# Antibody substitutions against an ATP synthase delta/epsilon domain

The target is an ATP synthase F1 complex delta/epsilon subunit N-terminal domain-containing protein from the Patescibacteria group.

Target sequence: MELQLTIRSREGVLFTDTVQSLTAKNSSGTFDILPEHENFITLVDESVAVTTSAGQRITIPISNALLKVSRNQVSIYLGIRK

Starting antibody Fv, with heavy (HC) and light (LC) chains each numbered sequentially: VH: QVQLQESGPGLVKPSETLSLTCTVSGGSVGENYYYWGWIRQPPGKGLEWIGSINDGRSTYYNPSLKSRVTISVDTSKNQFSLKMNSMTAADTAVYYCARELYFIIEDSSGNLQLSRNYWGQGTLVTVSS VL: QSALTQPPSVSGAPGQRVAISCTGSSANIGSGNFVHWYQQLPRTAPKLLIYGNNKRPSGVPDRFSGSQSGTSASLVITGLQPEDEADYFCQSYDFSKKADVFGTGTKVTVL

Predicted structure:
């Protein structure tokens, strides 16, 4: 069971992959998302770290983004400004 | 859609300094999740990375060119620039600016990985008397 | 001396499959560094074709695919089309050179 990750800016999709896990940071601190995670929306910053299907750990820098989890789909929308 | 456009002189005399500017539209050079890079290609030959900059993080240079290259950002003009000193005939090339996505691969000792997801059209710089 | 070596040329008829190798070393691809691929049509700027070994950006047809194994990578084009005639470059980070390096380039000719 894996997560489908999409990172998108106003210009389109910047990154997509199937990942085993995702780690992000919101105002409450660092948290993990695994498959079958409950639906969840939060603001995230700094970076997102993922473990790919091949087991490789990758950190993808982000800034002021909205993260949404639904049914093993993780969508990250970059470029959210105040 | 983001667009990048190089500008600067097409002819530079030997020993002089090249100055090129890349103007970004449809996006911001100040966004901290992109690097902005310069790559060159001698006529009929392959690609050589010159350097990359992120406003607010770091600047990285190809060590083979580092002693004579400076890359900078001007967020008020939404531009980034290349300055290369001591030009020679070997520096004749098409110079491209590019927007770069970066990744950090923890298994590789945290190496910064860059892909060039948008390129300018390129500008030919000829070094000649 | 290029850190990433590609065949100078490959060719195929329309509809056929061609593969382009990118041979690296333990200092680049073999360290687990990503391989990216760029397509350069005649007299144009390169365009990103494959990133992160095997991912396609939006707008790149699924007949382009990438893979990586050991110290090498491969770009495969299936269903070869006349518009695929271009130069193709791989790219990876090389930690011994402390630089991004591009492959030697491969010209694809459609017969």
């Amino acid at each position: 069971m894996e997560l489908q990750l999409t990172i998108r800016s106003r210009e389109g999709v910047l990154f997509t992959d199937t990942v085993q896990s995702l780690t992000a940071k919101n105002s409450s601190g660092t948290f993990d998302i695994l498959p079958e995670h409950e639906n969840f929306i939060t603001l995230v910053d700094e970076s997102v770290a993922v473990t790919t299907s091949a087991g490789q750990r990758i950190t993808i820098p982000i800034s002021n983004a909205l993260l949404k989890v639904s049914r093993n789909q993780v969508s990250i929308y970059l470029g959210i400004r105040k | 859609q983001v667009q990048l456009q190089e500008s600067g002189p097409g002819l530079v005399k030997p020993s002089e300094t090249l100055s090129l500017t890349c103007t970004v539209s449809g996006g911001s050079v100040g966004e901290n999740y992109y690097y902005w890079g310069w790559i060159r290609q001698p006529p009929g030959k392959g690609l050589e990375w010159i350097g990359s900059i992120n406003d607010g993080r770091s600047t990285y240079y190809n060590p083979s060119l580092k002693s004579r290259v400076t890359i900078s950002v001007d967020t008020s003009k939404n531009q980034f620039s290349l300055k290369m000193n001591s030009m020679t005939a070997a520096d004749t090339a098409v110079y491209y600016c590019a927007r770069e996505l970066y990744f950090i691969i923890e298994d590789s000792s945290g190496n910064l990985q860059l892909s060039r997801n948008y390129w300018g059209q390129g500008t030919l710089v000829t070094v000649s008397s | 001396q290029s850190a990433l070596t590609q065949p100078p040329s490959v060719s195929g008829a329309p509809g056929q499959r061609v593969a382009i190798s990118c041979t690296g070393s333990s200092a680049n691809i073999g360290s687990g560094n990503f391989v990216h691929w760029y397509q350069q049509l005649p007299r144009t700027a390169p365009k990103l074709l494959i990133y992160g070994n095997n991912k396609r950006p939006s707008g790149v047809p699924d007949r382009f695919s990438g893979s990586q194994s050991g110290t090498s990578a491969s770009l495969v084009i299936t269903g070869l089309q006349p518009e695929d005639e271009a130069d193709y470059f791989c790219q990876s980070y090389d930690f011994s050179k402390k630089a991004d390096v591009f492959g030697t380039g491969t010209k694809v000719t459609v017969l």

All structures and binding effects here are predicted by computation, and none is an experimental measurement.

## HC D107F, LC F34N and LC Y51I

What happens when HC gains an aromatic ring while LC gives up two? The trial brings a large predicted loss against the starting design, which remains the incumbent, or best design so far. HC D107 only grazes target Q56 and R57, but LC F34 packs against target I58, and LC Y51 against target F15 while hydrogen-bonding to the T16 backbone. The variant has no reliable pose. Losing the LC rings is a plausible cause, though no substitution is isolated.

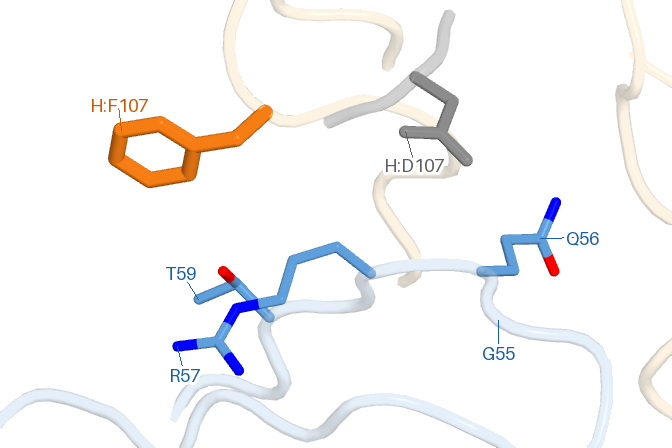
HC D107F, overlaid on the earlier pose near target Q56, R57 and T59, with the old side chain gray, the new one orange and target residues blue. These views use one predicted model apiece and draw its polar contacts as dashes; the text counts only contacts that most of the models share.

## HC E106L

Can leucine stand in for this CDR-H3 glutamate? The substitution is predicted to destabilize the complex. E106 forms a salt bridge with target R57 and a hydrogen bond with T59. Leucine keeps the backbone pairing with R57 and packs along target R57, I58 and T59, but its side chain can make neither polar interaction. HC I105 also loses contact with target Q56. Extra packing apparently cannot replace the carboxylate.

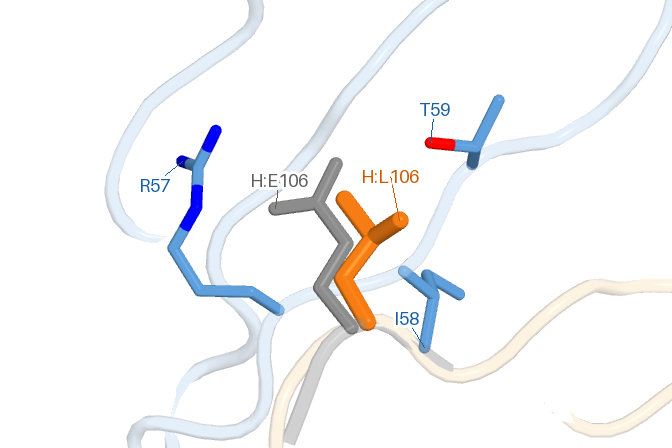
HC E106L beside target R57, I58 and T59.

## HC I104N

Does the side chain matter where CDR-H3 binds through its backbone? Asparagine is predicted to be harmful. I104 makes a backbone-to-backbone hydrogen bond with target T59, whereas the variant cannot be placed with confidence. Isoleucine branches at its beta carbon and favors an extended backbone, so it may hold the loop in shape for pairing with the target strand.

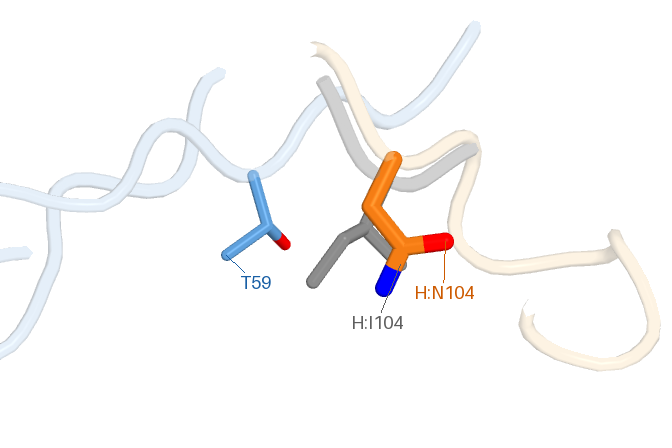
HC I104N near target T59.

## HC L101F

What does a larger hydrophobic residue do at this CDR-H3 position? It yields a predicted gain, and the variant becomes the incumbent. Leucine packs only against target L14, while phenylalanine also reaches F15 and I60. The ring probably covers more of the nonpolar patch formed by these strands.

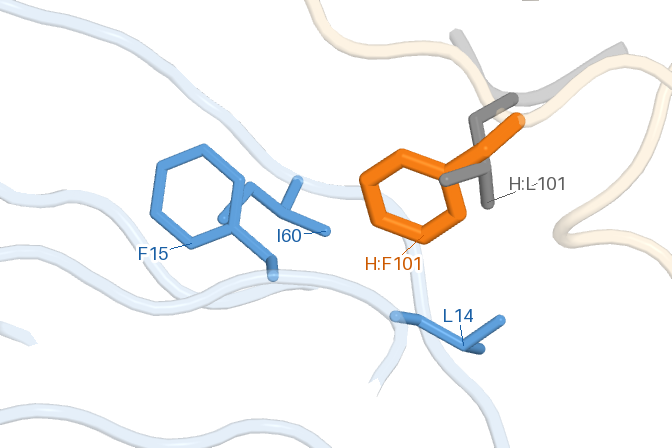
HC L101F with target L14, F15 and I60.

## HC G27A, Y102F and E106F

How do three more hydrophobic residues fare together? They are predicted to destabilize the complex severely. Position 27, in CDR-H1, merely trades a glancing contact with target R10 for one with E11, and position 102, in CDR-H3, still packs on target P61. F106 keeps the backbone pairing but loses the salt bridge to target R57 and the hydrogen bond to T59, and HC F103 loses target I58. The echo of E106L makes position 106 a suspect, without proving it responsible.

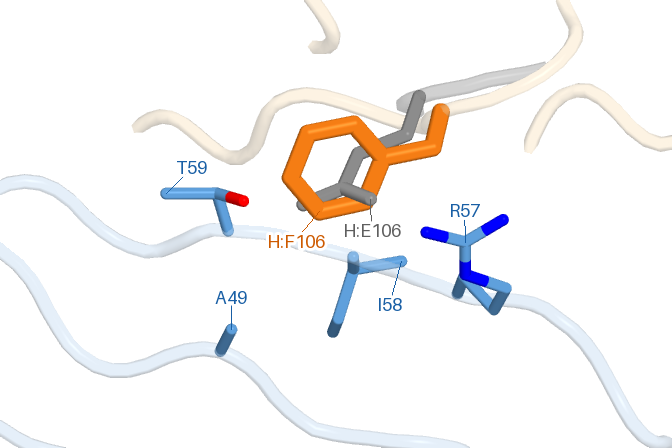
HC E106F with target A49, R57, I58 and T59.

## HC I104T

Will threonine serve at position 104? It is predicted to be harmless but no real help, so the incumbent stays. The backbone hydrogen bond to target T59 survives. Threonine is polar like asparagine but beta-branched like isoleucine, suggesting that shape matters more here than hydrophobicity.

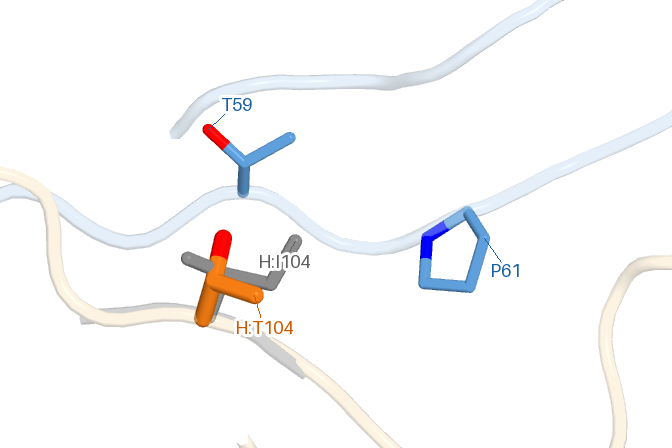
HC I104T near target T59 and P61.

## HC F103W

Is there room for tryptophan at this CDR-H3 position? The result is a large predicted gain and a new incumbent. Both rings pack against target F15, I58 and I60, while HC Y118 loses its packing on target E11 in the variant. The unchanged partners do not explain the size of the gain, although the broader indole may fill the same hydrophobic surface more completely.

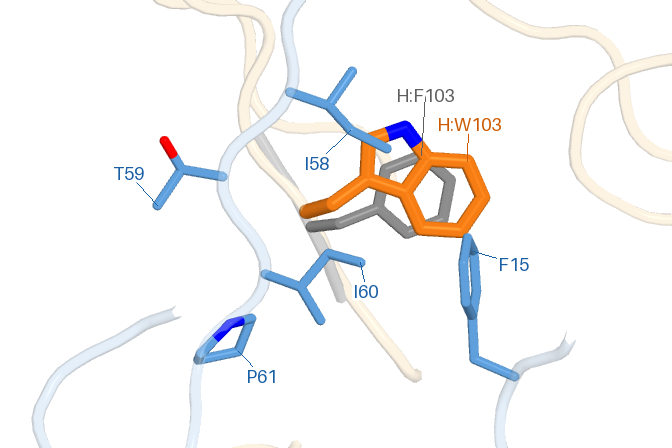
HC F103W with target F15, I58, I60 and P61.

## HC G27L, Y34R and Y102L

What follows when a glycine and two tyrosines are replaced at once? A large predicted loss follows, with no dependable pose. In the incumbent, G27 only brushes target E11, but Y34 in CDR-H1 hydrogen-bonds to E11 and packs on target L14, and Y102 rests against target P61. Removing the rings or restricting the backbone at the glycine could each contribute.

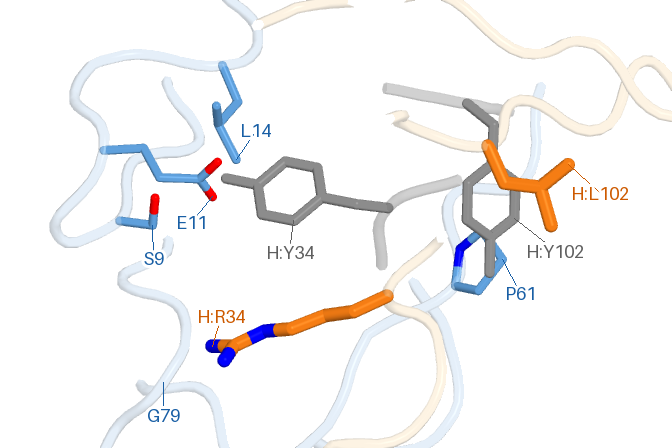
HC Y34R and Y102L near target E11, L14 and P61.

## LC K55T

How much does this CDR-L2 lysine contribute? Replacing it is predicted to be harmful. K55 packs against target D17 and forms a salt bridge with it. The short, neutral threonine packs on target T16 instead, which probably does not make up for the lost charge pair.

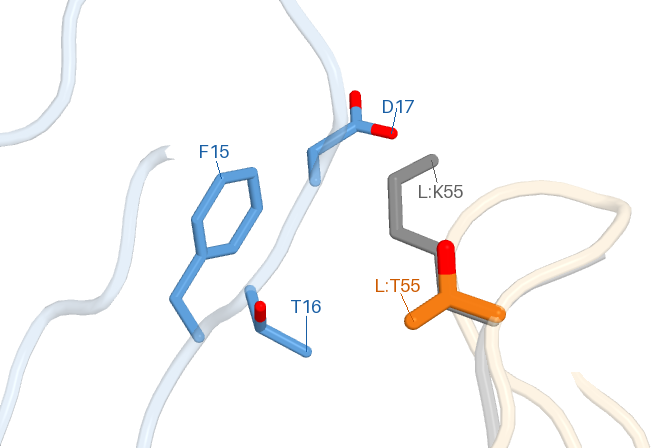
LC K55T near target T16 and D17.

## LC Y51R

Can arginine do the job of this framework tyrosine? The swap is predicted to destabilize the complex strongly. Tyrosine packs on target F15 and hydrogen-bonds to the T16 backbone. Arginine shifts to target V13 and L14, packing against them and bonding to their backbone, and HC N32 gains a hydrogen bond to target S63. These new contacts seem a poor exchange for a ring against F15.

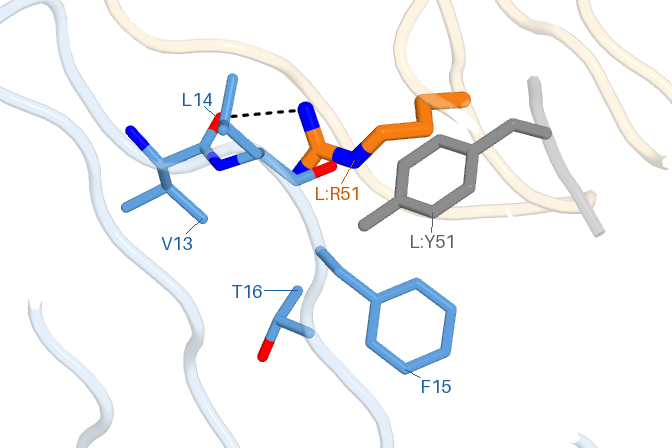
LC Y51R with target V13, L14, F15 and T16.

## HC E31Y

Does removing a negative charge from CDR-H1 matter? The predicted effect is negligible, and the incumbent stands. E31, which pairs with target R10 in the starting model, here lies near the like-charged target E11. Tyrosine removes that possible repulsion but hardly touches E11, suggesting that this position contributes little.

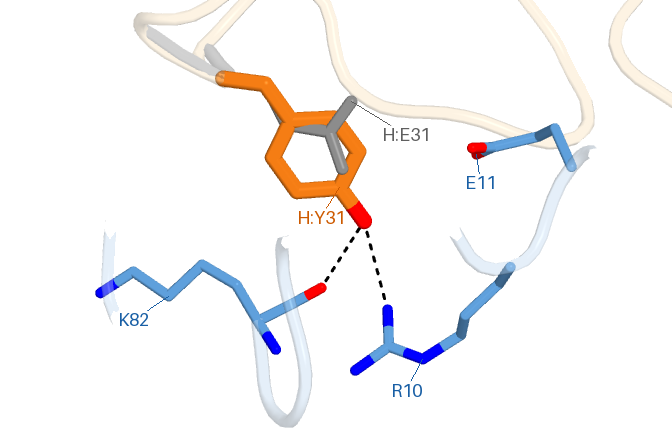
HC E31Y near target R10 and E11.

## HC I104T, E106D and S115M

What comes of combining threonine, a shorter acid and methionine in CDR-H3? Together they are predicted to stabilize the complex, and all three enter the incumbent. T104 keeps its backbone bond to target T59. D106 gives up the salt bridge with target R57 but retains the backbone pairing, the packing and the hydrogen bond to T59, and adds a bond to the T59 backbone. M115 skims target L14, where serine had no steady contact.

I104T alone was neutral earlier, and the other substitutions are not isolated. Still, the salt bridge appears dispensable in this setting, so leucine and phenylalanine at 106 may have suffered more from losing the hydrogen bond to T59.

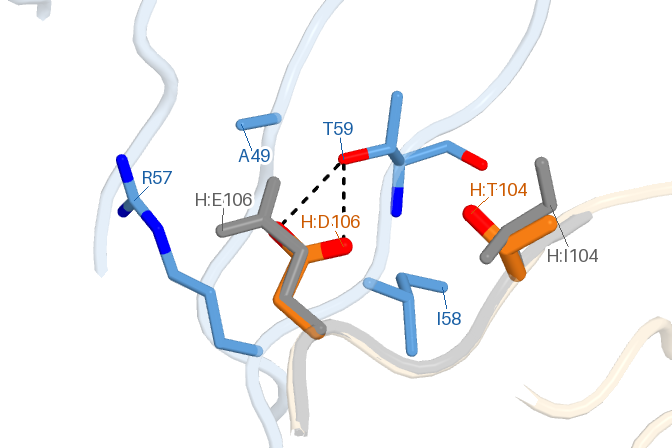
HC E106D and I104T with target R57, I58 and T59.

## HC E31Y, HC Y102H and LC S31A

How does histidine at 102 fare alongside two peripheral substitutions? The combination gives a predicted loss. Y31 gives up the incumbent's salt bridge to target R10, H102 still packs on target P61, and LC position 31 has no steady contact either way. HC N32 and Y34 gain hydrogen bonds to target S63 and E11, but HC Y33 loses target P61 and HC D106 loses its bond to the target T59 backbone. This trial alone cannot assign the blame.

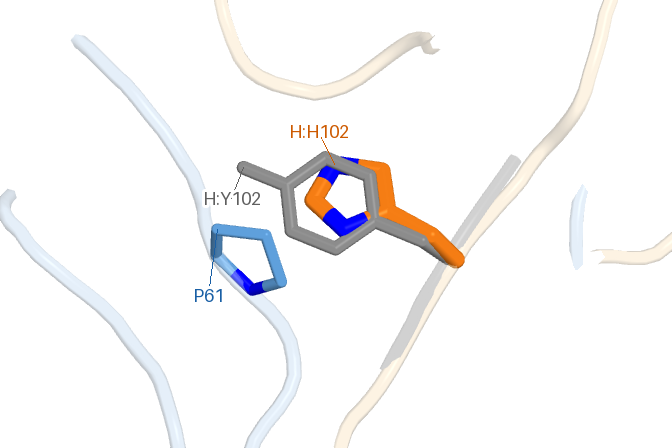
HC Y102H against target P61.

## HC G30N, HC E31Y and LC F34Y

What do an amide and two tyrosines in CDR-H1 and CDR-L1 bring? The set is predicted to be about neutral and is not kept. Position 30 stays clear of the target, and Y31 trades the salt bridge with target R10 for light contact with R10 and G79. LC Y34 preserves packing on target Q56 and I58 and adds a hydrogen bond to Q56, on which HC I105 now also packs. These effects may be small or may cancel.

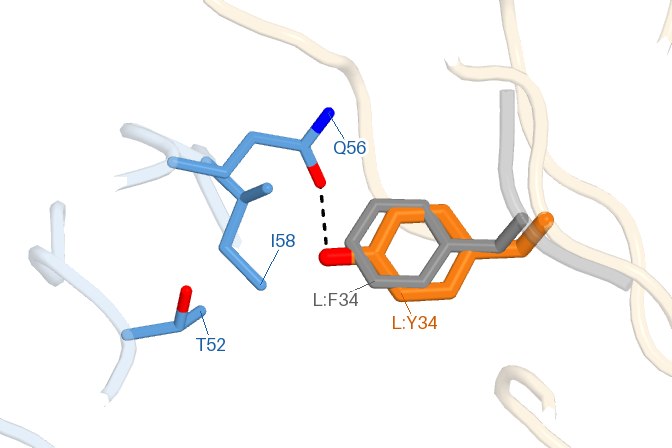
LC F34Y with target Q56 and I58.

## HC Y102H

What does the histidine do by itself? It is predicted to be harmful, leaving the incumbent in place. Packing on target P61 persists, yet HC Y33 again loses P61 and HC D106 again loses its bond to the target T59 backbone. The smaller, more polar ring may support neighboring contacts less well, which could also account for the loss in the earlier combination containing it.

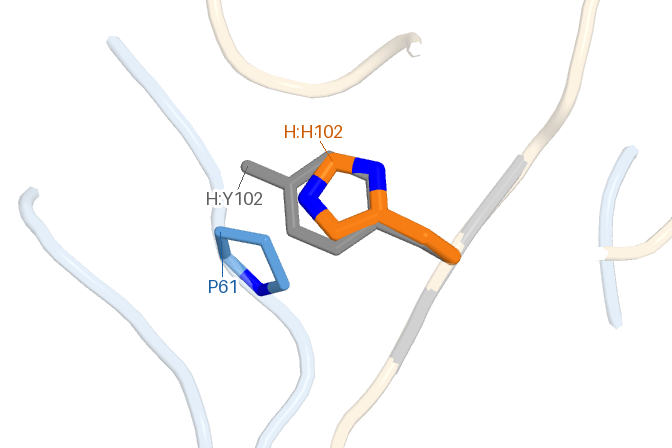
HC Y102H beside target P61.

## The resulting design

The best design carries HC L101F, F103W, I104T, E106D and S115M with an unchanged LC. It shows a large predicted gain over the start and a confidently modelled interface.

Final sequences: VH: QVQLQESGPGLVKPSETLSLTCTVSGGSVGENYYYWGWIRQPPGKGLEWIGSINDGRSTYYNPSLKSRVTISVDTSKNQFSLKMNSMTAADTAVYYCAREFYWTIDDSSGNLQLMRNYWGQGTLVTVSS VL: QSALTQPPSVSGAPGQRVAISCTGSSANIGSGNFVHWYQQLPRTAPKLLIYGNNKRPSGVPDRFSGSQSGTSASLVITGLQPEDEADYFCQSYDFSKKADVFGTGTKVTVL

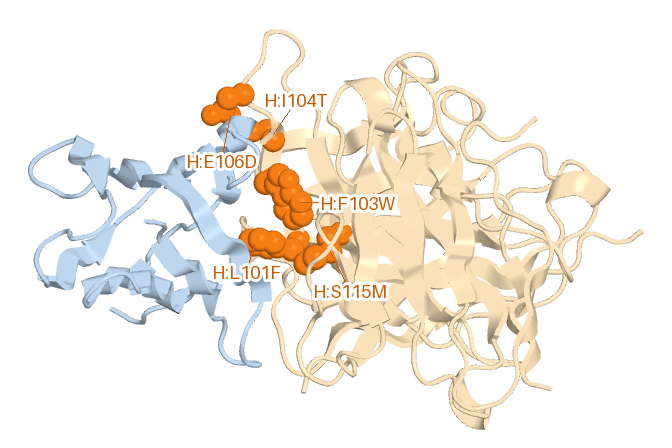
The whole final complex, with the target pale blue, the binder pale orange and side chains that differ from the start as orange spheres.

## What this target wants

The predictions favor large aromatics on the target's hydrophobic strands: phenylalanine at HC 101 and tryptophan at HC 103, together covering target L14, F15, I58 and I60. They also favor CDR-H3 backbone pairing with target R57 and T59, supported by a beta-branched residue at HC 104 and a carboxylate at HC 106 that hydrogen-bonds to T59.

Around that core, the models prefer tyrosine at HC 102 against target P61, tyrosine at LC 51 against target F15 and lysine at LC 55 opposite target D17. Rings at HC 34 and LC 34 look worth keeping, though neither was tested alone, while HC 31 seems tolerant. The predictions argue against asparagine at HC 104, hydrophobic residues at HC 106, histidine at HC 102, arginine at LC 51 and threonine at LC 55.